Researcher: The target is an acid-resistant protein from Pseudomonadota, possibly a single domain of it: MSLHLERVLLLAKVPLFAYLRTDQLSRLAPLLEPVAWAKGERVFDKGDMGLELYILTSGHIGISVDADPTCQIFINELWAGDCLGEMALIDNEPRSATAHALEDTQALALEKDRLHGLLMSYPELGIGMLRALSQRLRAMTPKLAKNVK

The starting design is an 88-residue minibinder: DEEAKERIKAAIRELLKEVKDPRDRVRIIKVFAFLFGDKEILEYAIELLEEELRRAEESDNGDDESEEAIRYVRSTLDQAREMLKEQQ

Backbone model:
């Protein structure tokens, strides 16, 4: 399986991209950049401005709402194939939680500005993302709408 | 191009017809304004938000939910207007 096809398949798992066609996902795949964190490293802190979505390819990330570095209570844990920080692509709100690498972790990053730069050339991508958002909002309760942001 | 902008405007109008909850409509318009940085698109998003504000004000019954809805639309409108100023 080619690197490009692997990236397309990973992108298809991102909820905001659920309504994108394969040819549209293929335009996003070259924007992905590899990133890595060592065990114990902070991926981002609560309150940071979100600039990137991450799609995990290996490793393990813990999500906590307490910025205290000694906090061991995680509200969620993410593994290979999971998506972290998706909301950064669609708003300017700060990160609502802190993310820690619980082991050596690898991911593919999609920067907000690179995606937005593409949208004026391929506006149907943006409309597809809005459709996915519409479906998620219809399915959510108010309490769930406040989860990890 | 100008044809693409008209398609984008038509597409958001059709999408919003499918959205019954006014809070969800405002959220979608907010993301629409954020995703597309074009001045004409942003002006259209502001028009849509102004209509949502009028609807929220006409539906105001004085309870906390109505007041929060109005504050949300006003805050969203202010953000969109600030974005527009930055493009000038």
């Amino acid at each position: 399986m080619s690197l490009h096809l692997e990236r397309v398949l990973l992108l298809a798992k991102v909820p905001l991209f659920a309504y994108l066609r394969t040819d549209q996902l293929s335009r996003l795949a070259p924007l992905l950049e590899p990133v890595a964190w060592a065990k114990g490293e902070r991926v981002f802190d609560k309150g940071d401005m979100g600039l990137e979505l991450y799609i995990l390819t290996s490793g393990h990330i813990g999500i906590s709402v307490d910025a205290d570095p000694t906090c061991q209570i995680f509200i969620n844990e993410l593994w290979a194939g999971d998506c972290l920080g998706e909301m950064a692509l669609i708003d300017n709100e700060p990160r609502s939680a802190t993310a820690h690498a619980l082991e050596d972790t690898q991911a593919l990053a999609l920067e907000k500005d690179r995606l937005h730069g593409l949208l004026m050339s391929y506006p149907e991508l943006g409309i597809g993302m809005l459709r996915a958002l519409s479906q998620r909002l219809r399915a959510m309760t108010p309490k769930l709408a406040k989860n990890v942001k | 191009d100008e044809e693409a902008k008209e398609r984008i405007k038509a597409a958001i109008r059709e999408l919003l017809k499918e959205v019954k909850d006014p809070r969800d409509r405002v959220r979608i318009i907010k993301v629409f304004a954020f995703l597309f940085g074009d001045k004409e698109i942003l002006e259209y998003a502001i028009e849509l938000l102004e209509e949502e504000l009028r609807r929220a004000e006409e539906s105001d019954n004085g309870d906390d939910e109505s007041e929060e809805a109005i504050r949300y639309v006003r805050s969203t409108l202010d953000q969109a207007r600030e974005m527009l100023k930055e493009q000038q």

How does it sit?

Modeller: Its first two helices cover a largely hydrophobic patch. Binder Leu15, Val31, Phe32 and Leu35 gather around target Leu130, while Phe36 meets target Met120, Pro123 and Ile127. Binder Arg7 and Lys30 form salt bridges with target Glu124 and Glu93. All structures and binding outcomes here are computational estimates, and none has been measured.

Researcher: With that design as the reference, what happens if we change phenylalanine 32 to tryptophan and phenylalanine 34 to histidine?

Modeller: Predicted affinity decreases. Trp32 still meets target Leu130, while His34 keeps target Ile90, Asp91, Asn92 and His116 but loses Lys112. The more polar ring may suit Ile90 less well, though either change could be responsible.

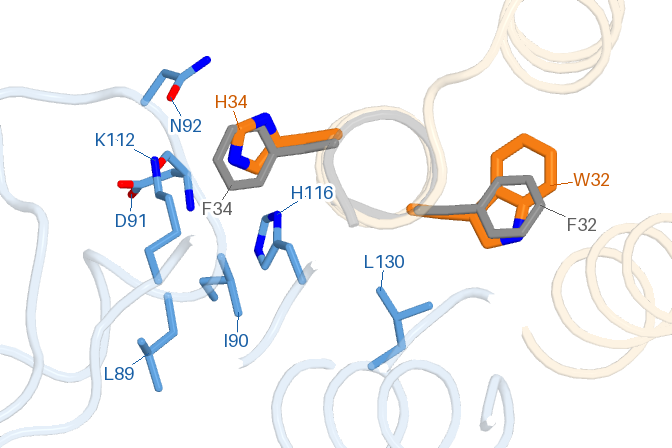
Phenylalanine 32 to tryptophan and phenylalanine 34 to histidine near target Ile90, His116 and Leu130, with old side chains gray, new ones orange and target residues blue. Each close-up shows one of several predicted models, with close polar atoms joined by dashes; a bond that most other predictions lack is treated as absent in the text.

Researcher: And aspartate 24 to histidine with glutamate 86 to arginine?

Modeller: This mutant is predicted to be advantageous and becomes the reference. On the second helix, His24 keeps aspartate's contact with target Leu137 and also reaches Thr141, forming a hydrogen bond. Position 86 has no steady target contact either way, so histidine is the likelier cause, though it is not isolated.

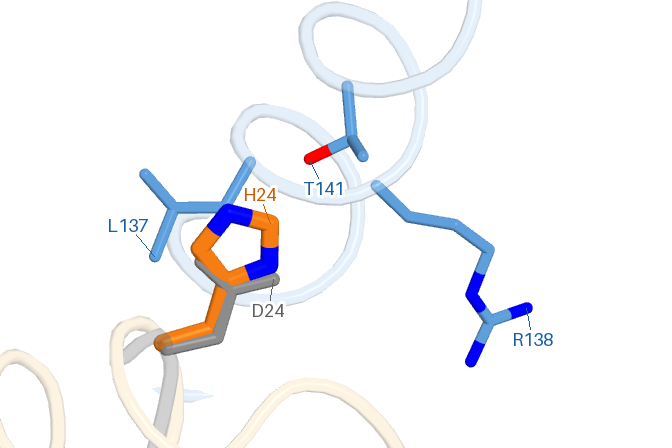
Aspartate 24 to histidine beside target Leu137, Arg138 and Thr141.

Researcher: What about isoleucine 12 to methionine and histidine 24 to asparagine?

Modeller: Predicted affinity decreases sharply. Asn24 retains target Leu137 but loses Thr141 and the hydrogen bond, perhaps because it is shorter. Met12, like isoleucine, only grazes target Leu130. Binder Ile8 and Phe36 also lose target Met120, so the effect extends beyond the changed sites.

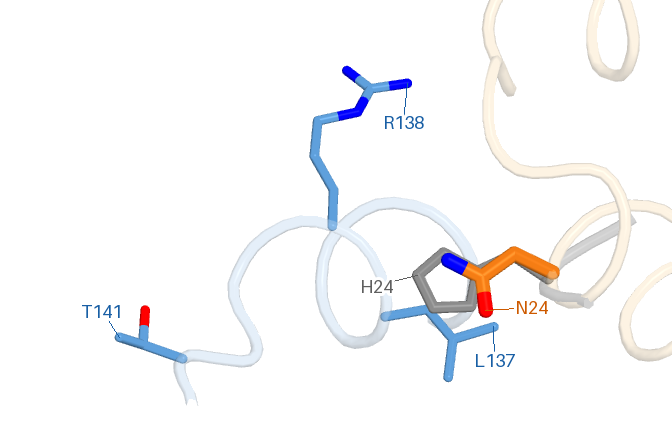
Histidine 24 to asparagine beside target Leu137 and Thr141.

Researcher: Suppose we take glutamate 18 to glycine and leucine 35 to alanine.

Modeller: That is predicted to be severely damaging, with no reliable binding pose. In the reference, Glu18 forms a salt bridge with target Arg131, and Leu35 lies against target His116, Leu119, Gly126 and Leu130. Glycine removes the charge and can loosen a helix, while alanine probably leaves a hydrophobic gap.

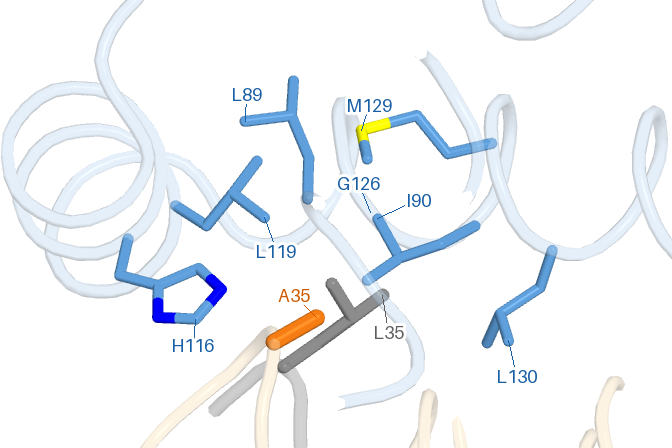
Leucine 35 to alanine among target His116, Leu119, Gly126 and Leu130.

Researcher: How do isoleucine 8 to lysine and isoleucine 12 to leucine fare, both on the first helix?

Modeller: They are predicted to destabilize the complex. Lys8 keeps target Pro123 but loses Met120, and Leu12 gives up a faint contact with target Leu130. Binder Lys30 gains a salt bridge, but His24 loses its hydrogen bond. A charge at position 8 plausibly suits its nonpolar neighbours poorly.

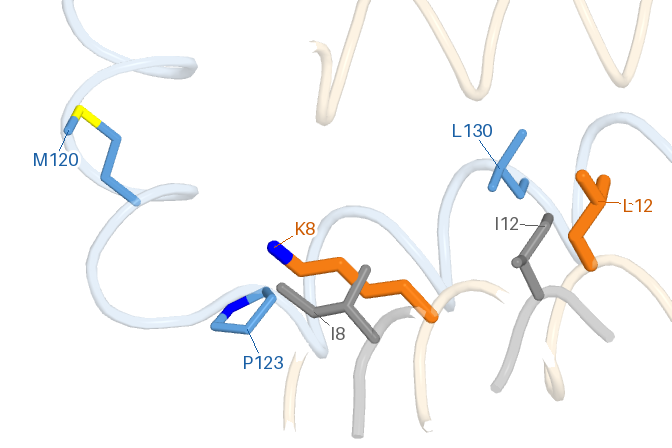
Isoleucine 8 to lysine and isoleucine 12 to leucine near target Met120, Pro123 and Leu130.

Researcher: What about isoleucine 28 to leucine, valine 31 to proline and leucine 35 to proline?

Modeller: Predicted affinity falls steeply, and no dependable pose emerges. The original residues run along the second helix, covering target Ile90, Leu119, Leu130, Leu133 and Leu137. Proline cannot donate a helical backbone hydrogen bond, so these substitutions probably distort the binding face.

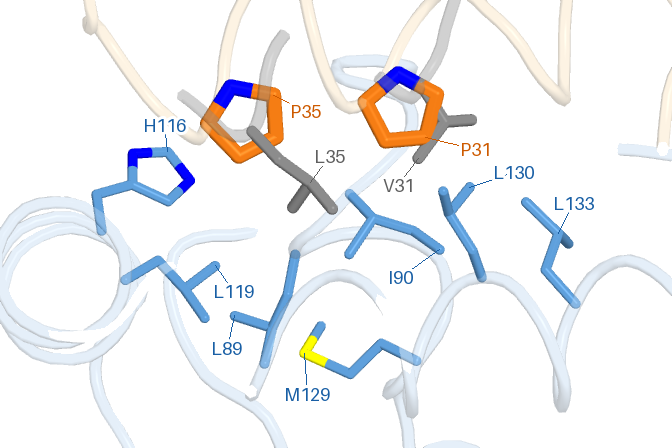
Valine 31 to proline and leucine 35 to proline near target Ile90, Leu119, Leu130 and Leu133.

Researcher: And leucine 15 to tyrosine with glutamate 18 to tyrosine?

Modeller: The pair is predicted to be strongly damaging. Tyr15 keeps target Leu130 and Arg131 and adds a backbone hydrogen bond with Ser134. Tyr18 rests against target Arg138, but the salt bridge to Arg131 is gone, as is the hydrogen bond from binder His24. The bulky rings may shift the helix and cost more than they add.

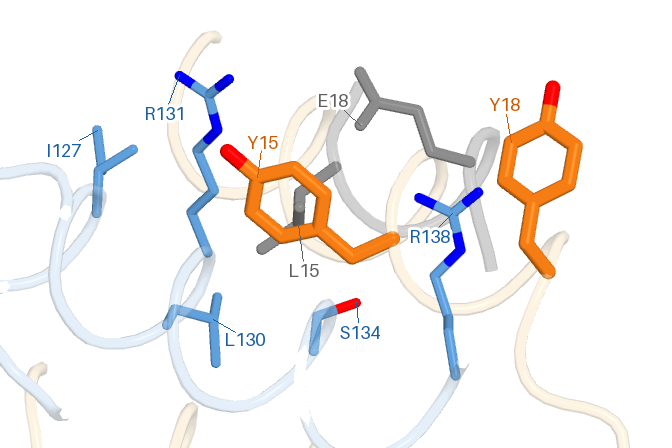
Leucine 15 to tyrosine and glutamate 18 to tyrosine near target Leu130, Arg131, Ser134 and Arg138.

Researcher: Consider aspartate 21 to tyrosine, histidine 24 to tryptophan and aspartate 38 to leucine.

Modeller: Predicted affinity decreases greatly. Trp24 extends to target Met140 and Ala145 but lacks histidine's hydrogen bond to Thr141. In the loops, Tyr21 merely brushes target Pro142, and Leu38 meets target Met120 as aspartate does. Binder Ile8, Leu35 and Phe36 each lose a partner, so broader contact at one end may unsettle the other.

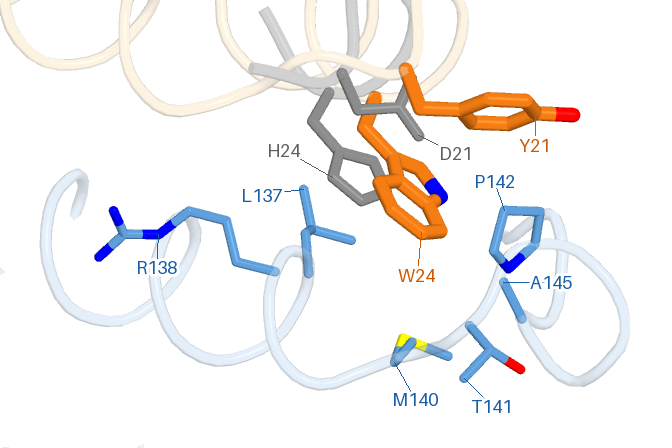
Aspartate 21 to tyrosine and histidine 24 to tryptophan near target Leu137, Met140, Thr141, Pro142 and Ala145.

Researcher: What of arginine 7 to glutamine, valine 31 to alanine and phenylalanine 34 to isoleucine?

Modeller: Together they are predicted to stabilize the complex, and this mutant becomes the reference. Ile34 keeps target Ile90, Asp91 and Asn92, drops Lys112 and gains a backbone hydrogen bond with His116. Ala31 only skims valine's partners, target Ile90, Leu130 and Leu133, while Gln7 gives up a marginal contact with target Glu124. Binder Leu35 trades target His116 for Met129, and Lys30 pairs with target Glu93. Smaller side chains may let the second helix seat better, but no single change can be credited.

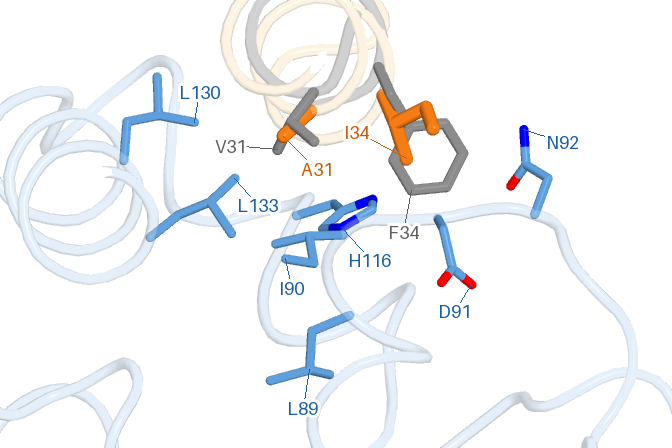
Valine 31 to alanine and phenylalanine 34 to isoleucine near target Ile90, Asn92, His116, Leu130 and Leu133.

Researcher: Then leucine 35 to glutamate with glutamate 65 to lysine?

Modeller: This is predicted to destabilize the complex severely, leaving no credible pose. Leu35 sits among target Ile90, Leu119, Gly126, Met129 and Leu130, where burying a carboxylate should be costly. Glu65, on the fourth helix, has no steady target contact and is the weaker suspect.

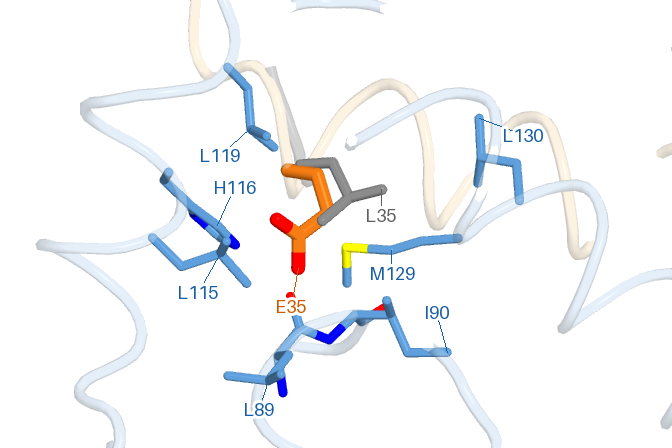
Leucine 35 to glutamate, laid onto the reference pose, among target Ile90, Leu119, Met129 and Leu130.

Researcher: How about isoleucine 8 to lysine, alanine 31 to valine and glutamate 65 to aspartate?

Modeller: Predicted affinity drops markedly. Val31 regains fuller contact with target Ile90, Leu130 and Leu133, yet binder Ile34 loses its hydrogen bond and Leu35 loses target Ile90. Lys8 again loses target Met120, and Asp65 stays off the interface. Valine may prop the helix away, although lysine could account for much of the loss.

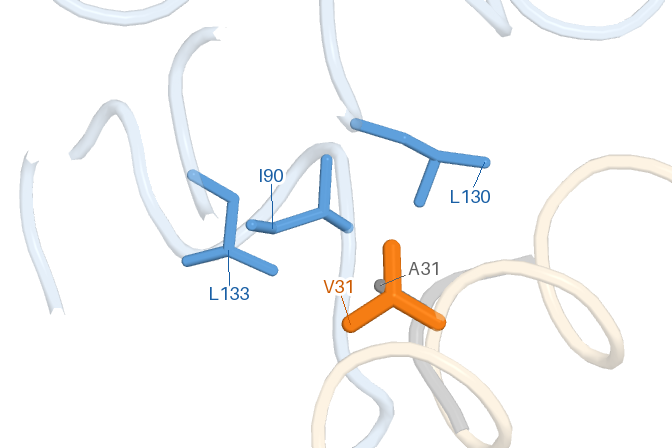
Alanine 31 to valine facing target Ile90, Leu130 and Leu133.

Researcher: And arginine 27 to lysine with leucine 35 to phenylalanine?

Modeller: The mutant is predicted to be damaging. Lys27 meets target Leu137 just as arginine does. Phe35 keeps leucine's partners and adds target His116, but neighbouring binder Ile34 loses target Ile90. The ring matches the site's hydrophobic character but may be too bulky.

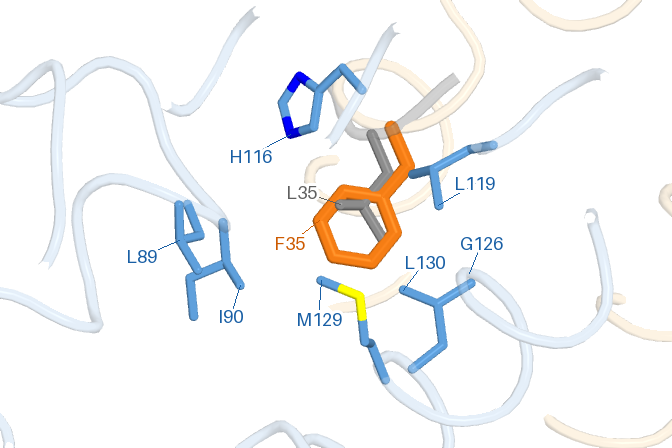
Leucine 35 to phenylalanine among target Ile90, His116, Leu119, Met129 and Leu130.

Researcher: What follows from leucine 15 to valine, isoleucine 28 to tyrosine and leucine 35 to valine?

Modeller: A large decrease in predicted affinity, with no trustworthy pose. All the original residues touch target Leu130. The valines have less reach and favor helices less than leucine, while tyrosine may crowd the space Ile28 fills beside target Leu133, Ser134 and Leu137.

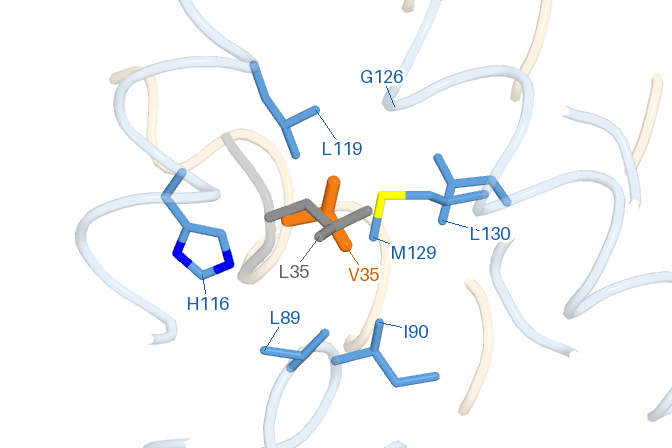
Leucine 35 to valine among target Ile90, Leu119, Met129 and Leu130.

Researcher: Take isoleucine 12 to tyrosine and glutamate 65 to histidine.

Modeller: These are predicted to destabilize the complex. Ile12 only grazes target Ile127 and Leu130, whereas Tyr12 presses on Leu130, and binder Phe36 loses target Ile127. His65 makes no steady target contact. The tyrosine may disturb nearby packing, but the contacts do not settle it.

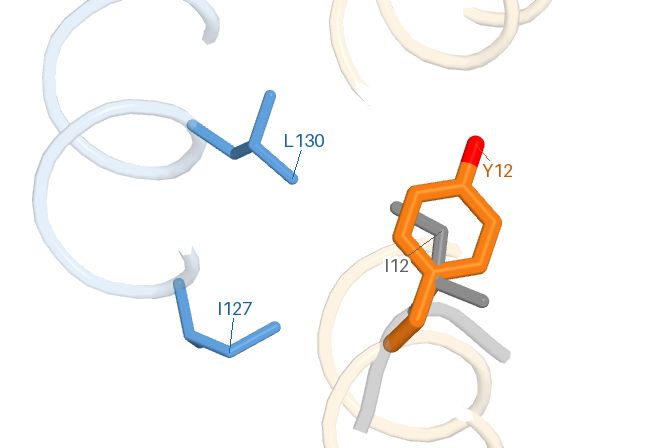
Isoleucine 12 to tyrosine near target Ile127 and Leu130.

Researcher: What about glutamate 40 to lysine and valine 73 to alanine?

Modeller: Both together are predicted to be tolerated, and the reference stays. They lie on the third and fourth helices, without steady target contact before or after, which probably explains why even a charge reversal matters little.

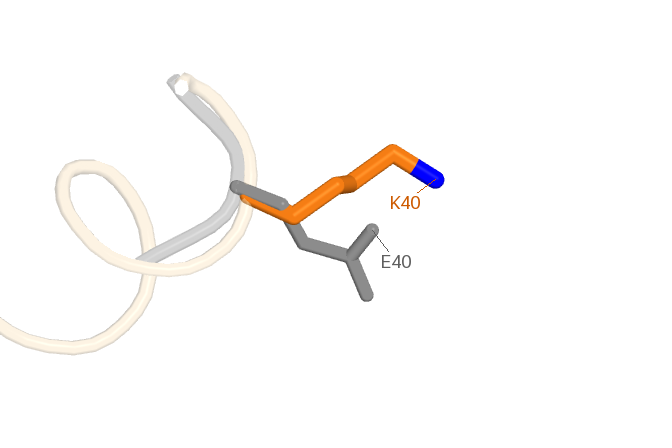
Glutamate 40 to lysine, with no target residue close enough to be drawn.

Researcher: And valine 19 to leucine with isoleucine 28 to leucine?

Modeller: Predicted affinity is about unchanged, so the reference stands. Leu19, in a loop, exchanges a faint contact with target Ser134 for packing against Arg138. Leu28 keeps target Leu130, Leu133 and Ser134 but loses Leu137. Binder Arg27 gains a hydrogen bond to the backbone of target Ile90, while Phe36 loses target Pro123 and Ile127. Gains and losses seem to balance.

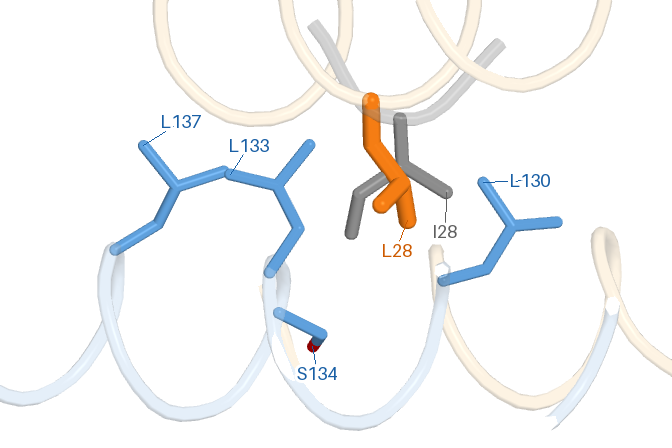
Isoleucine 28 to leucine beside target Leu130, Leu133, Ser134 and Leu137.

Researcher: How do aspartate 38 to asparagine and glutamine 79 to glycine compare?

Modeller: They are predicted to be tolerated, without displacing the reference. Asn38 touches target Met120 more lightly than aspartate, and binder Phe36 loses that contact. Gly79 gives up a slight contact with target Glu93. Both changed positions appear peripheral.

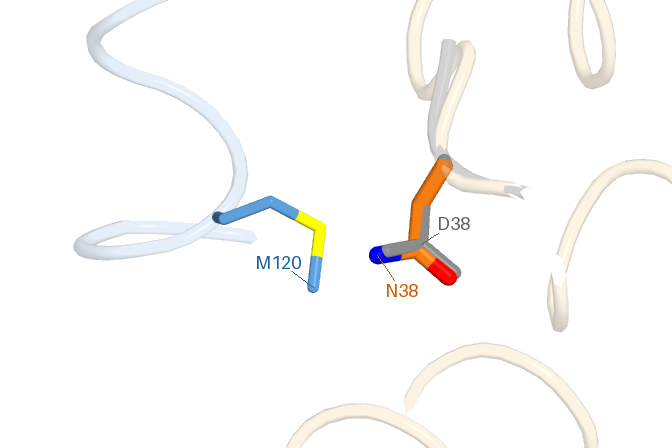
Aspartate 38 to asparagine beside target Met120.

Researcher: Which design is best overall?

Modeller: The one carrying Gln7, His24, Ala31, Ile34 and Arg86. Its predicted affinity is far above the starting design's, and its interface is modelled with confidence: DEEAKEQIKAAIRELLKEVKDPRHRVRIIKAFAILFGDKEILEYAIELLEEELRRAEESDNGDDESEEAIRYVRSTLDQAREMLKRQQ

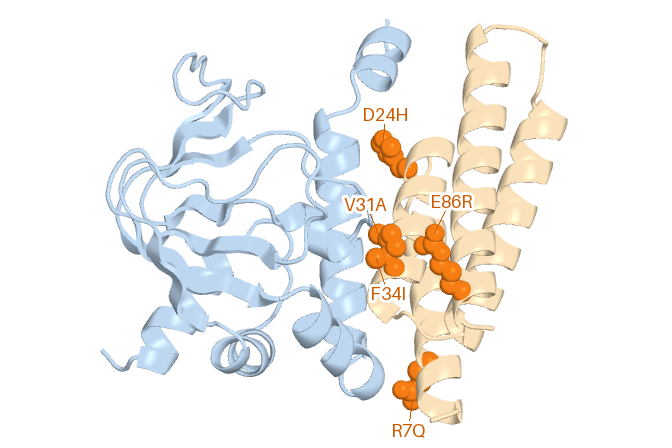
The whole final complex, with the target pale blue, the binder pale orange and side chains that differ from the start as orange spheres.

Researcher: So what does this target want from a binder?

Modeller: The predictions favor a closely fitted hydrophobic face, bearing in mind that the changes come in groups. Binder Leu35 belongs among target Ile90, Leu119, Met129 and Leu130, since every mutant replacing it fares worse. Around it, they favor aliphatic residues at 8 and 15, isoleucine or leucine at 28, and phenylalanines at 32 and 36, covering the target from Met120 to Leu137. Small Ala31 paired with Ile34 suits the side facing target Ile90.

At the rim, they favor binder Glu18 opposite target Arg131, Lys30 opposite target Glu93, and His24, which in the final model hydrogen-bonds to the backbone of target Leu137 rather than to Thr141. They disfavor charge at 8 or 35, proline in the second helix, and bulky aromatics at 12, 15, 18, 24 or 28. Extra contact alone does not reliably raise predicted affinity.